Binding a pyridoxamine 5'-phosphate oxidase family protein

A binder at this site has to cover greasy leucines, fit against alanines and glycines that offer little to grip, and accommodate the charged side chains around them. The target is a pyridoxamine 5'-phosphate oxidase family protein from Yinghuangia, and the starting design is an 82-residue helical minibinder. All structures and effects on binding described here come from computation, with no experiment behind them.

Target sequence: MAELDRAEAMALLGGVEVGRVVFSQAALPAVRPVNFAVLGMDVVFRTRGGSPLARALDGNVVAFEADELDPADRTGWSVVVTGLAEVLGPGAEYDLLEATLPAPWAPGAYDRVVRIRVQLVTGRRIPRAGEDVRQPRLPSAGPASG

Starting binder: MSEKEEAEEIFEKLAPKMLAQFVFKLAVAVRQVKNMDDEEAVEFLKDFLDNMKNMMKQFKNLVKKYAKLRARFEEEEEEEEE

Folding the sequences together gives this model.
């Protein structure tokens, strides 16, 4: 595995639609898949106001992970970011951030946006055999040979 | 800072970030396509174009939302000046 620099990791993270927020709920680790966007050093996704998820996230340090792994090629990348989460209700910031998000895969009454202000970034890549590991890489959709 | 100034500052940060993500995704696609035969490239580019359409829709939504907010702020300013 090769480490990604910060800029490469954030760019790869922003290239996928689903990630996983990792947080503490009732003193236990919890994970929730969400549709999200990356905007600079912020991770943004929808939630429902008053939900246990919103309460567990708001004002707390959380992690967020996304990956793109190709089992056939045994290549891919993973990125974990860590930072302070804030739950945003109605207002100009909510309106503008919400507009940047992909349509949620699961229907629901989403009326809040979670913003994670990223502080720590860790990215890893599984390179193809013989590949230069200094470049960011997305998994190929089909066979690629060197 | 007024709500208008806050919205302007947020939009000025978000719009270039979305365009930068678009540029980066194009650059990665160019590099990946160079490693593919023609049949692989066609399949890849079809999926790539669908993804780009979705990104452009999201950017369009941002611009439209900001335009609505700006129009609302101008209307509120006119009422306050009366």
């Amino acid at each position: 595995m090769a480490e990604l620099d910060r800029a490469e990791a954030m760019a790869l993270l922003g290239g996928v639609e689903v990630g996983r927020v990792v947080f503490s709920q009732a003193a236990l680790p919890a994970v929730r898949p969400v549709n999200f966007a990356v905007l600079g050093m912020d991770v943004v996704f929808r939630t429902r106001g008053g939900s246990p998820l919103a309460r567990a996230l708001d004002g707390n340090v959380v992690a967020f992970e996304a990956d793109e792994l190709d089992p056939a090629d045994r290549t891919g990348w993973s990125v974990v970011v860590t930072g302070l989460a804030e739950v945003l209700g109605p207002g100009a910031e909510y309106d503008l951030l919400e507009a940047t998000l992909p349509a949620p895969w699961a229907p629901g009454a989403y009326d809040r946006v979670v913003r994670i202000r990223v502080q720590l970034v860790t990215g890893r890549r599984i390179p193809r055999a013989g590949e230069d590991v200094r470049q960011p890489r997305l998994p190929s959709a089909g066979p690629a040979s060197g | 800072m007024s709500e208008k100034e806050e919205a302007e500052e947020i939009f000025e940060k978000l719009a270039p970030k979305m365009l930068a993500q678009f540029v980066f995704k194009l650059a990665v696609a160019v590099r990946q396509v160079k490693n593919m035969d023609d049949e692989e490239a066609v399949e890849f580019l079809k999926d790539f174009l669908d993804n780009m359409k979705n990104m452009m829709k999201q950017f369009k939504n941002l611009v439209k939302k900001y335009a609505k907010l700006r129009a609302r702020f101008e209307e509120e300013e006119e009422e306050e000046e009366e």

Mutations are always in the binder. Each mutant is built on, and compared with, the best design so far, called the incumbent.

We begin with Gln21Tyr in the binder's first helix, where glutamine hydrogen bonds to the backbone of target Val38. The modelled interaction gets stronger, and this mutant becomes the incumbent. Tyrosine lies against target Gly14 and Val38 and hydrogen bonds to the backbone of Met10 and Gly14, while binder Phe24 and Val28 gain contacts. Glycine leaves backbone exposed, which probably suits a flat ring with a polar tip.

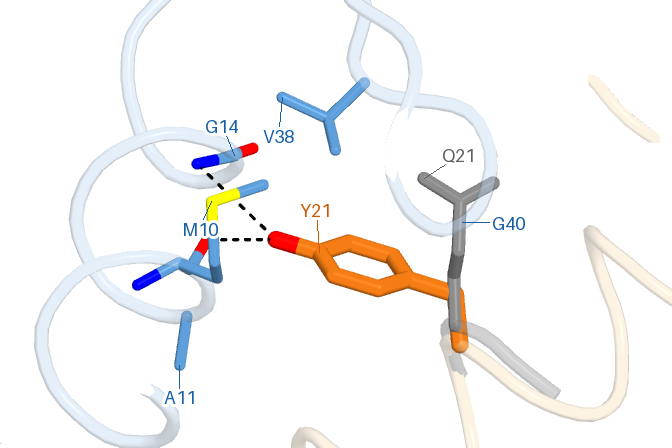
Gln21Tyr near target Met10, Gly14 and Val38, with the old side chain gray, the new one orange and target residues blue. Only one of the repeated predictions is pictured each time, with dashes for its possible hydrogen bonds; some don't hold up in repeat predictions, and the text doesn't count them.

Tyr21Ile + Asn51Ile replaces that tyrosine and a second-helix asparagine that touches target Gly15 and hydrogen bonds to its backbone. Predicted binding weakens sharply, and no reliable pose emerges. Neither isoleucine side chain can hydrogen bond, but the two effects cannot be separated here.

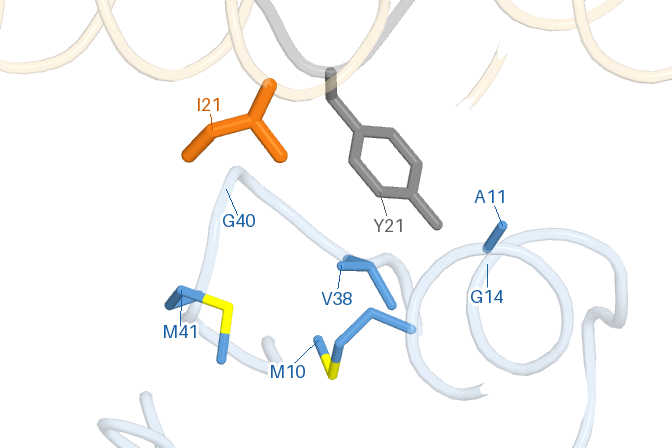
Tyr21Ile overlaid on the earlier pose, near target Met10, Gly14 and Val38.

Glu6Phe changes a first-helix glutamate resting against target Ala92. The modelled interaction gets much weaker, with the binder's placement uncertain. A bulky ring may fit poorly at this acidic edge, though the original contact explains little.

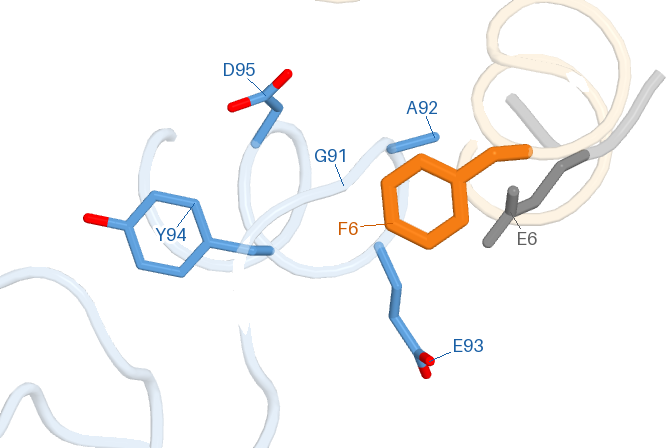
Glu6Phe overlaid on the earlier pose, beside target Ala92, Glu93 and Asp95.

Asn51Thr alters only the asparagine bonded to target Gly15. It is predicted to weaken binding greatly and yields no dependable pose. Threonine, like isoleucine, branches right beside the backbone, which may disfavor the helix or crowd the target.

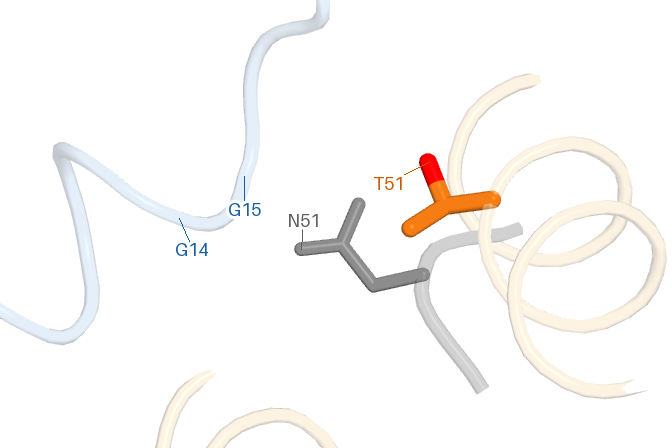
Asn51Thr beside target Gly14 and Gly15.

Lys65Val shortens a second-helix side chain lying across target Asp95 and Ala99. The modelled interaction weakens, and the docking becomes uncertain. Valine probably lacks the reach of lysine, whose carbon chain can pack while its charged tip stays in water.

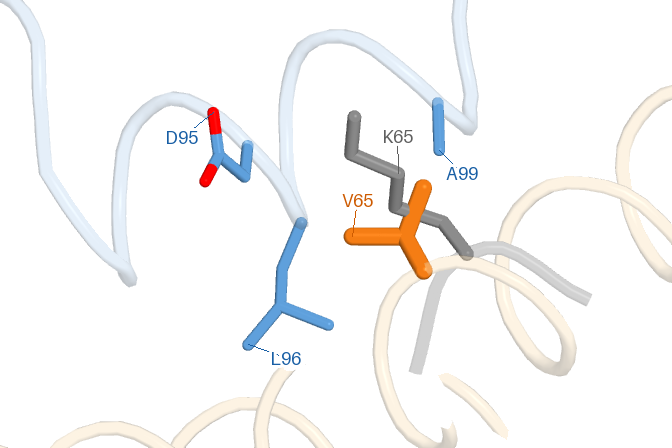
Lys65Val near target Asp95, Leu96 and Ala99.

Tyr21Trp enlarges the ring that sits on target Gly14 and Val38. Binding is predicted to weaken, and no trustworthy pose results. Aromatic character alone seems insufficient: tryptophan is wider and cannot put a hydrogen-bonding group where tyrosine puts its hydroxyl.

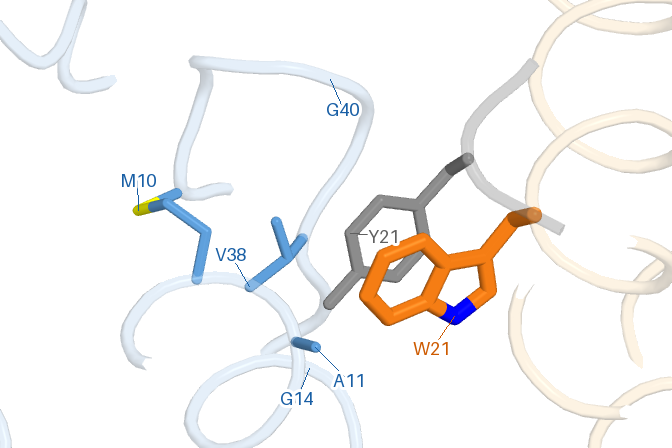
Tyr21Trp near target Met10, Gly14 and Val38.

Pro16Gly changes a first-helix residue with no persistent target contact. The modelled interaction gets much stronger, making this the new incumbent. Glycine makes no steady contact either. Elsewhere, binder Lys65 gains target Leu96, binder Tyr66 leaves it, and binder Asn51 loses its hydrogen bond, which is evidently dispensable here. These shifts do not explain the gain; removing proline's constraint may let the helix settle better.

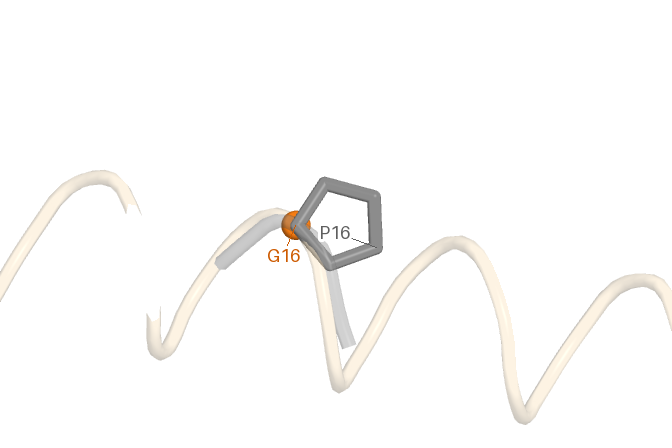
Pro16Gly, with no target residue close enough to draw.

Lys25Tyr + Lys65Tyr replaces two lysines. The first touches target Ala11 and hydrogen bonds to its backbone; the second spans target Asp95, Leu96 and Ala99. The pair is predicted to weaken binding severely, leaving no credible pose. Rigid rings may fit badly where flexible chains lay, but either mutation could be responsible.

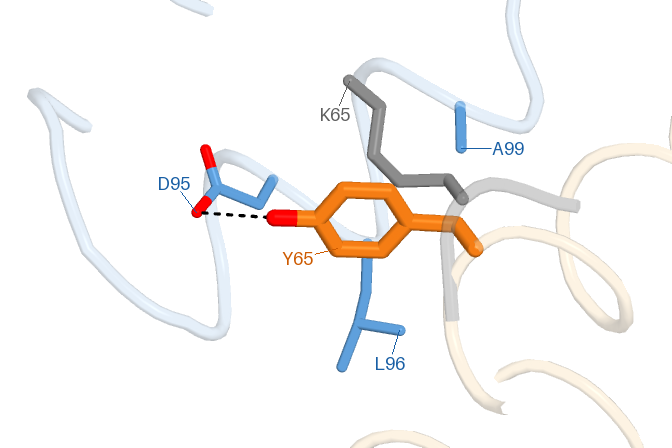
Lys65Tyr near target Asp95, Leu96 and Ala99.

Lys25Ile changes only the lysine on target Ala11. The modelled interaction is far weaker and the pose unresolved. Isoleucine cannot donate a side-chain hydrogen bond, and both replacements tried here suggest a need for lysine's slender reach and amino group.

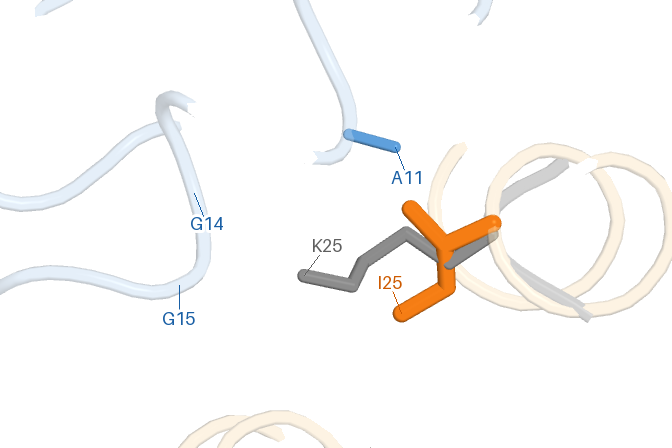
Lys25Ile beside target Ala11, Gly14 and Gly15.

Asp50Arg + Leu62Met alters two second-helix residues: an aspartate with no lasting target contact and a leucine against target Leu96 and Thr100. The combination is predicted to strengthen binding and becomes the incumbent. Arginine just grazes target Gly15, and methionine keeps leucine's partners. More adaptable packing or a better charge match to the acidic target could help, but neither mutation can be credited separately.

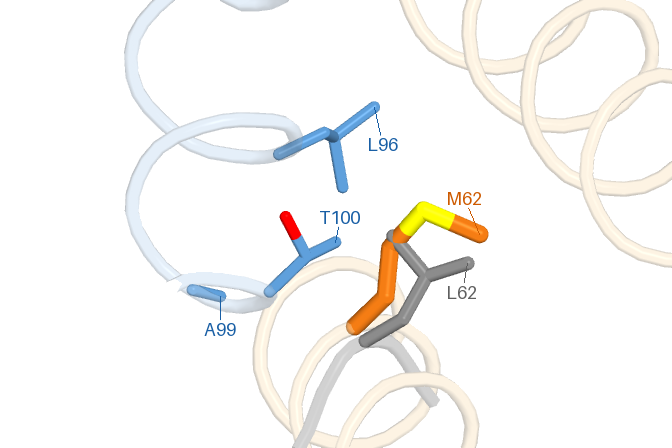
Leu62Met against target Leu96, Ala99 and Thr100.

Val28Ser swaps a first-helix valine sitting on target Ala7 and Ala11. The modelled interaction gets much weaker. Serine holds no steady contact; binder Leu14 and Lys17 also come off target Leu39, and binder Tyr21 stops packing against target Gly14. This small hydrophobic contact appears to help seat the whole helix.

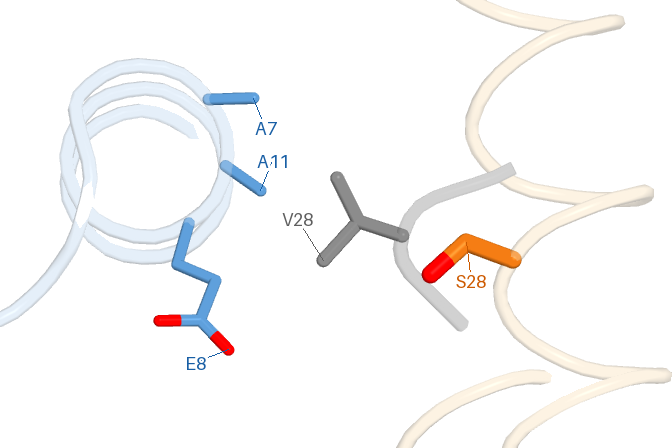
Val28Ser near target Ala7, Glu8 and Ala11.

Gln58Glu changes a second-helix glutamine that touches target Thr100 and hydrogen bonds to its backbone. Predicted binding falls steeply, with no well-defined pose. Glutamate has nearly the same shape, so the likely causes are its negative charge and its inability to donate a hydrogen bond to a backbone carbonyl.

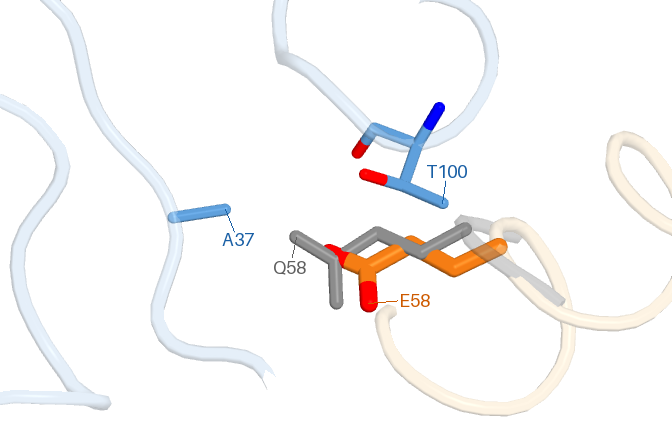
Gln58Glu overlaid on the earlier pose, near target Ala37 and Thr100.

Asp47Lys + Asn54Arg replaces two second-helix residues that make no regular target contact. The modelled interaction is essentially unchanged, so the incumbent stays. Lysine forms a salt bridge with target Glu68, while arginine packs and pairs with target Glu17 and hydrogen bonds to the backbone of Gly15. Such peripheral pairings may only repay the cost of displacing water.

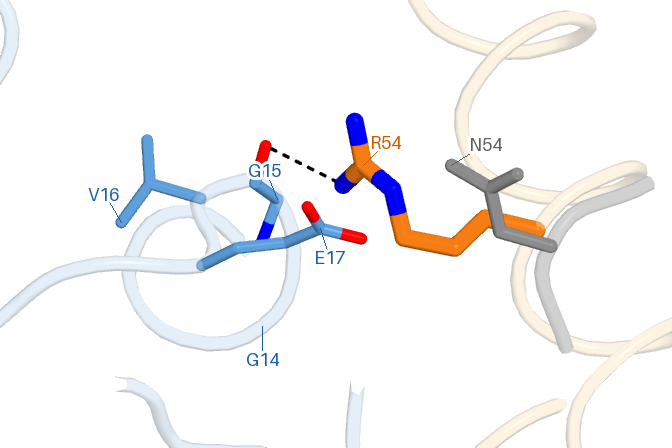
Asn54Arg near target Gly14, Gly15 and Glu17.

Ile10Trp + Leu69Ile mutates both helices where they meet target Leu96. Binder Ile10 also touches target Glu93, and binder Leu69 touches target Ala92 and Asp95. The modelled interaction weakens greatly, and no convincing pose is found. Tryptophan's bulk or isoleucine's branching could disturb the packing, and this mutant cannot distinguish them.

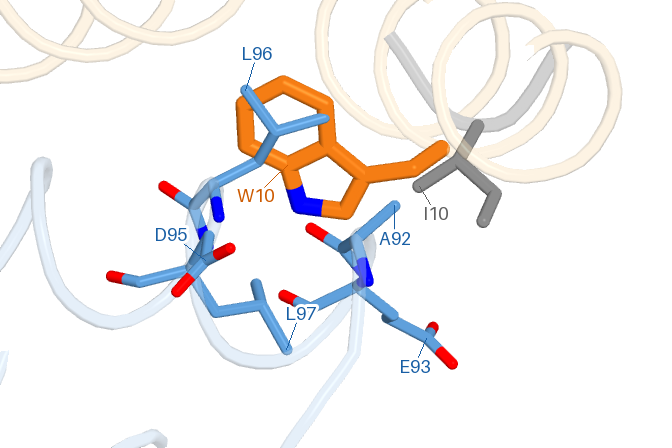
Ile10Trp overlaid on the earlier pose, near target Glu93, Leu96 and Leu97.

Phe24Met + Asn51Ala replaces a first-helix ring on target Ala7, Met10 and Ala11, along with the asparagine, now only brushing target Gly14 and Gly15. Predicted binding holds about level, and the incumbent remains. Methionine keeps the ring's partners, while alanine makes no steady contact. Binder Tyr21 stops packing on target Gly14 but gains a hydrogen bond to the backbone of target Ala11. Neither the ring nor the amide seems essential in this background.

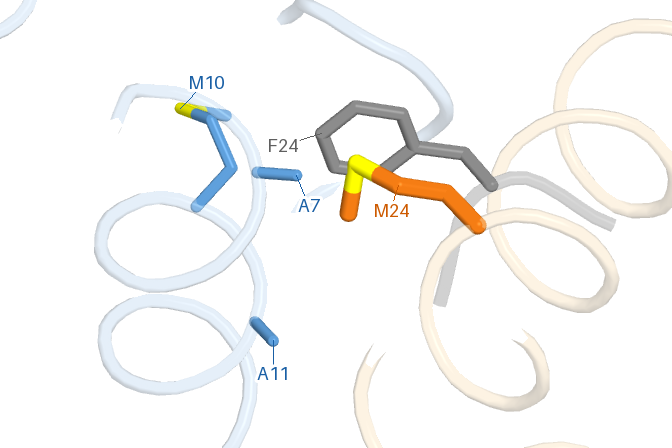
Phe24Met against target Ala7, Met10 and Ala11.

Phe24Ile + Leu69Met changes the same ring and the leucine on target Ala92, Asp95 and Leu96. The modelled interaction stays about the same, and the pair is not kept. Isoleucine retains only target Ala7, and methionine keeps target Ala92 and Leu96. Binder Tyr21 leaves target Gly40 but packs on Met10 and bonds to the Ala11 backbone, perhaps compensating, while binder Lys13 nears the like-charged target Arg115.

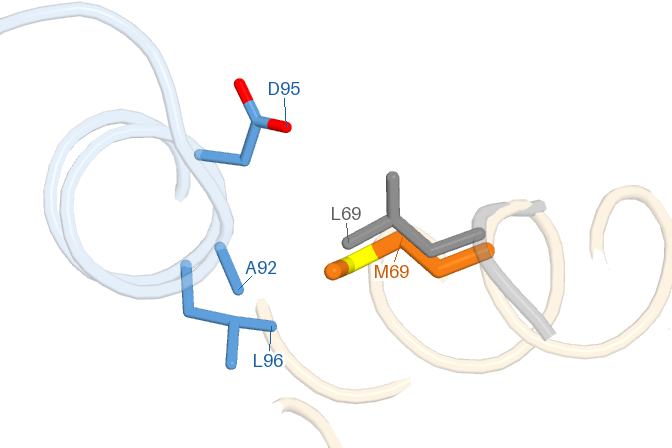
Leu69Met near target Ala92, Asp95 and Leu96.

The best design overall carries Pro16Gly + Gln21Tyr + Asp50Arg + Leu62Met. Its modelled interaction is much stronger than the starting design's, and its interface is predicted with confidence.

Final binder: MSEKEEAEEIFEKLAGKMLAYFVFKLAVAVRQVKNMDDEEAVEFLKDFLRNMKNMMKQFKNMVKKYAKLRARFEEEEEEEEE

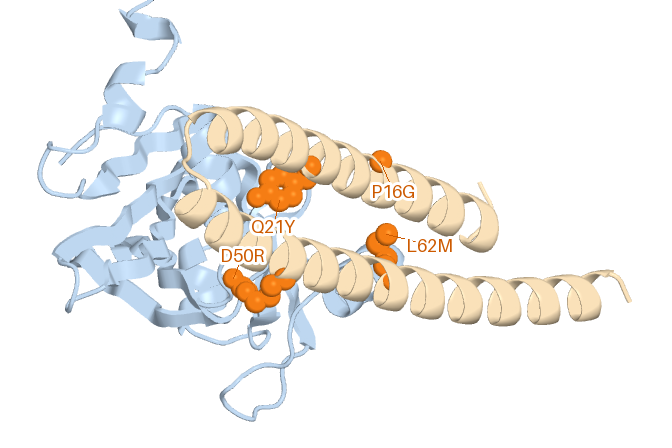
The final complex, with target pale blue, binder pale orange and side chains that differ from the start as orange spheres.

The predictions favor a binder that covers two patches. On the target's alanine- and glycine-rich helix, they favor binder Tyr21 for flat packing and backbone hydrogen bonds, Lys25 reaching the backbone of target Ala11, and a hydrophobic Val28. Binder position 24 accepts phenylalanine, methionine or isoleucine in the combinations tried. Around target Leu39, Leu96 and Thr100, the interface rests on the binder's hydrophobic Ile10, Leu14, Met18, Met62 and Leu69, although Leu14 and Met18 are never varied. Beside them, the models prefer a long, flexible Lys65 and a neutral hydrogen-bond donor in Gln58.

The predictions also favor glycine over proline at binder position 16. They argue against phenylalanine at 6, tryptophan at 21, isoleucine at 25, serine at 28, threonine at 51, glutamate at 58 and valine at 65. The extra salt bridges tried at the rim bring no predicted gain, so close packing and hydrogen bonds to the target's backbone deserve attention first.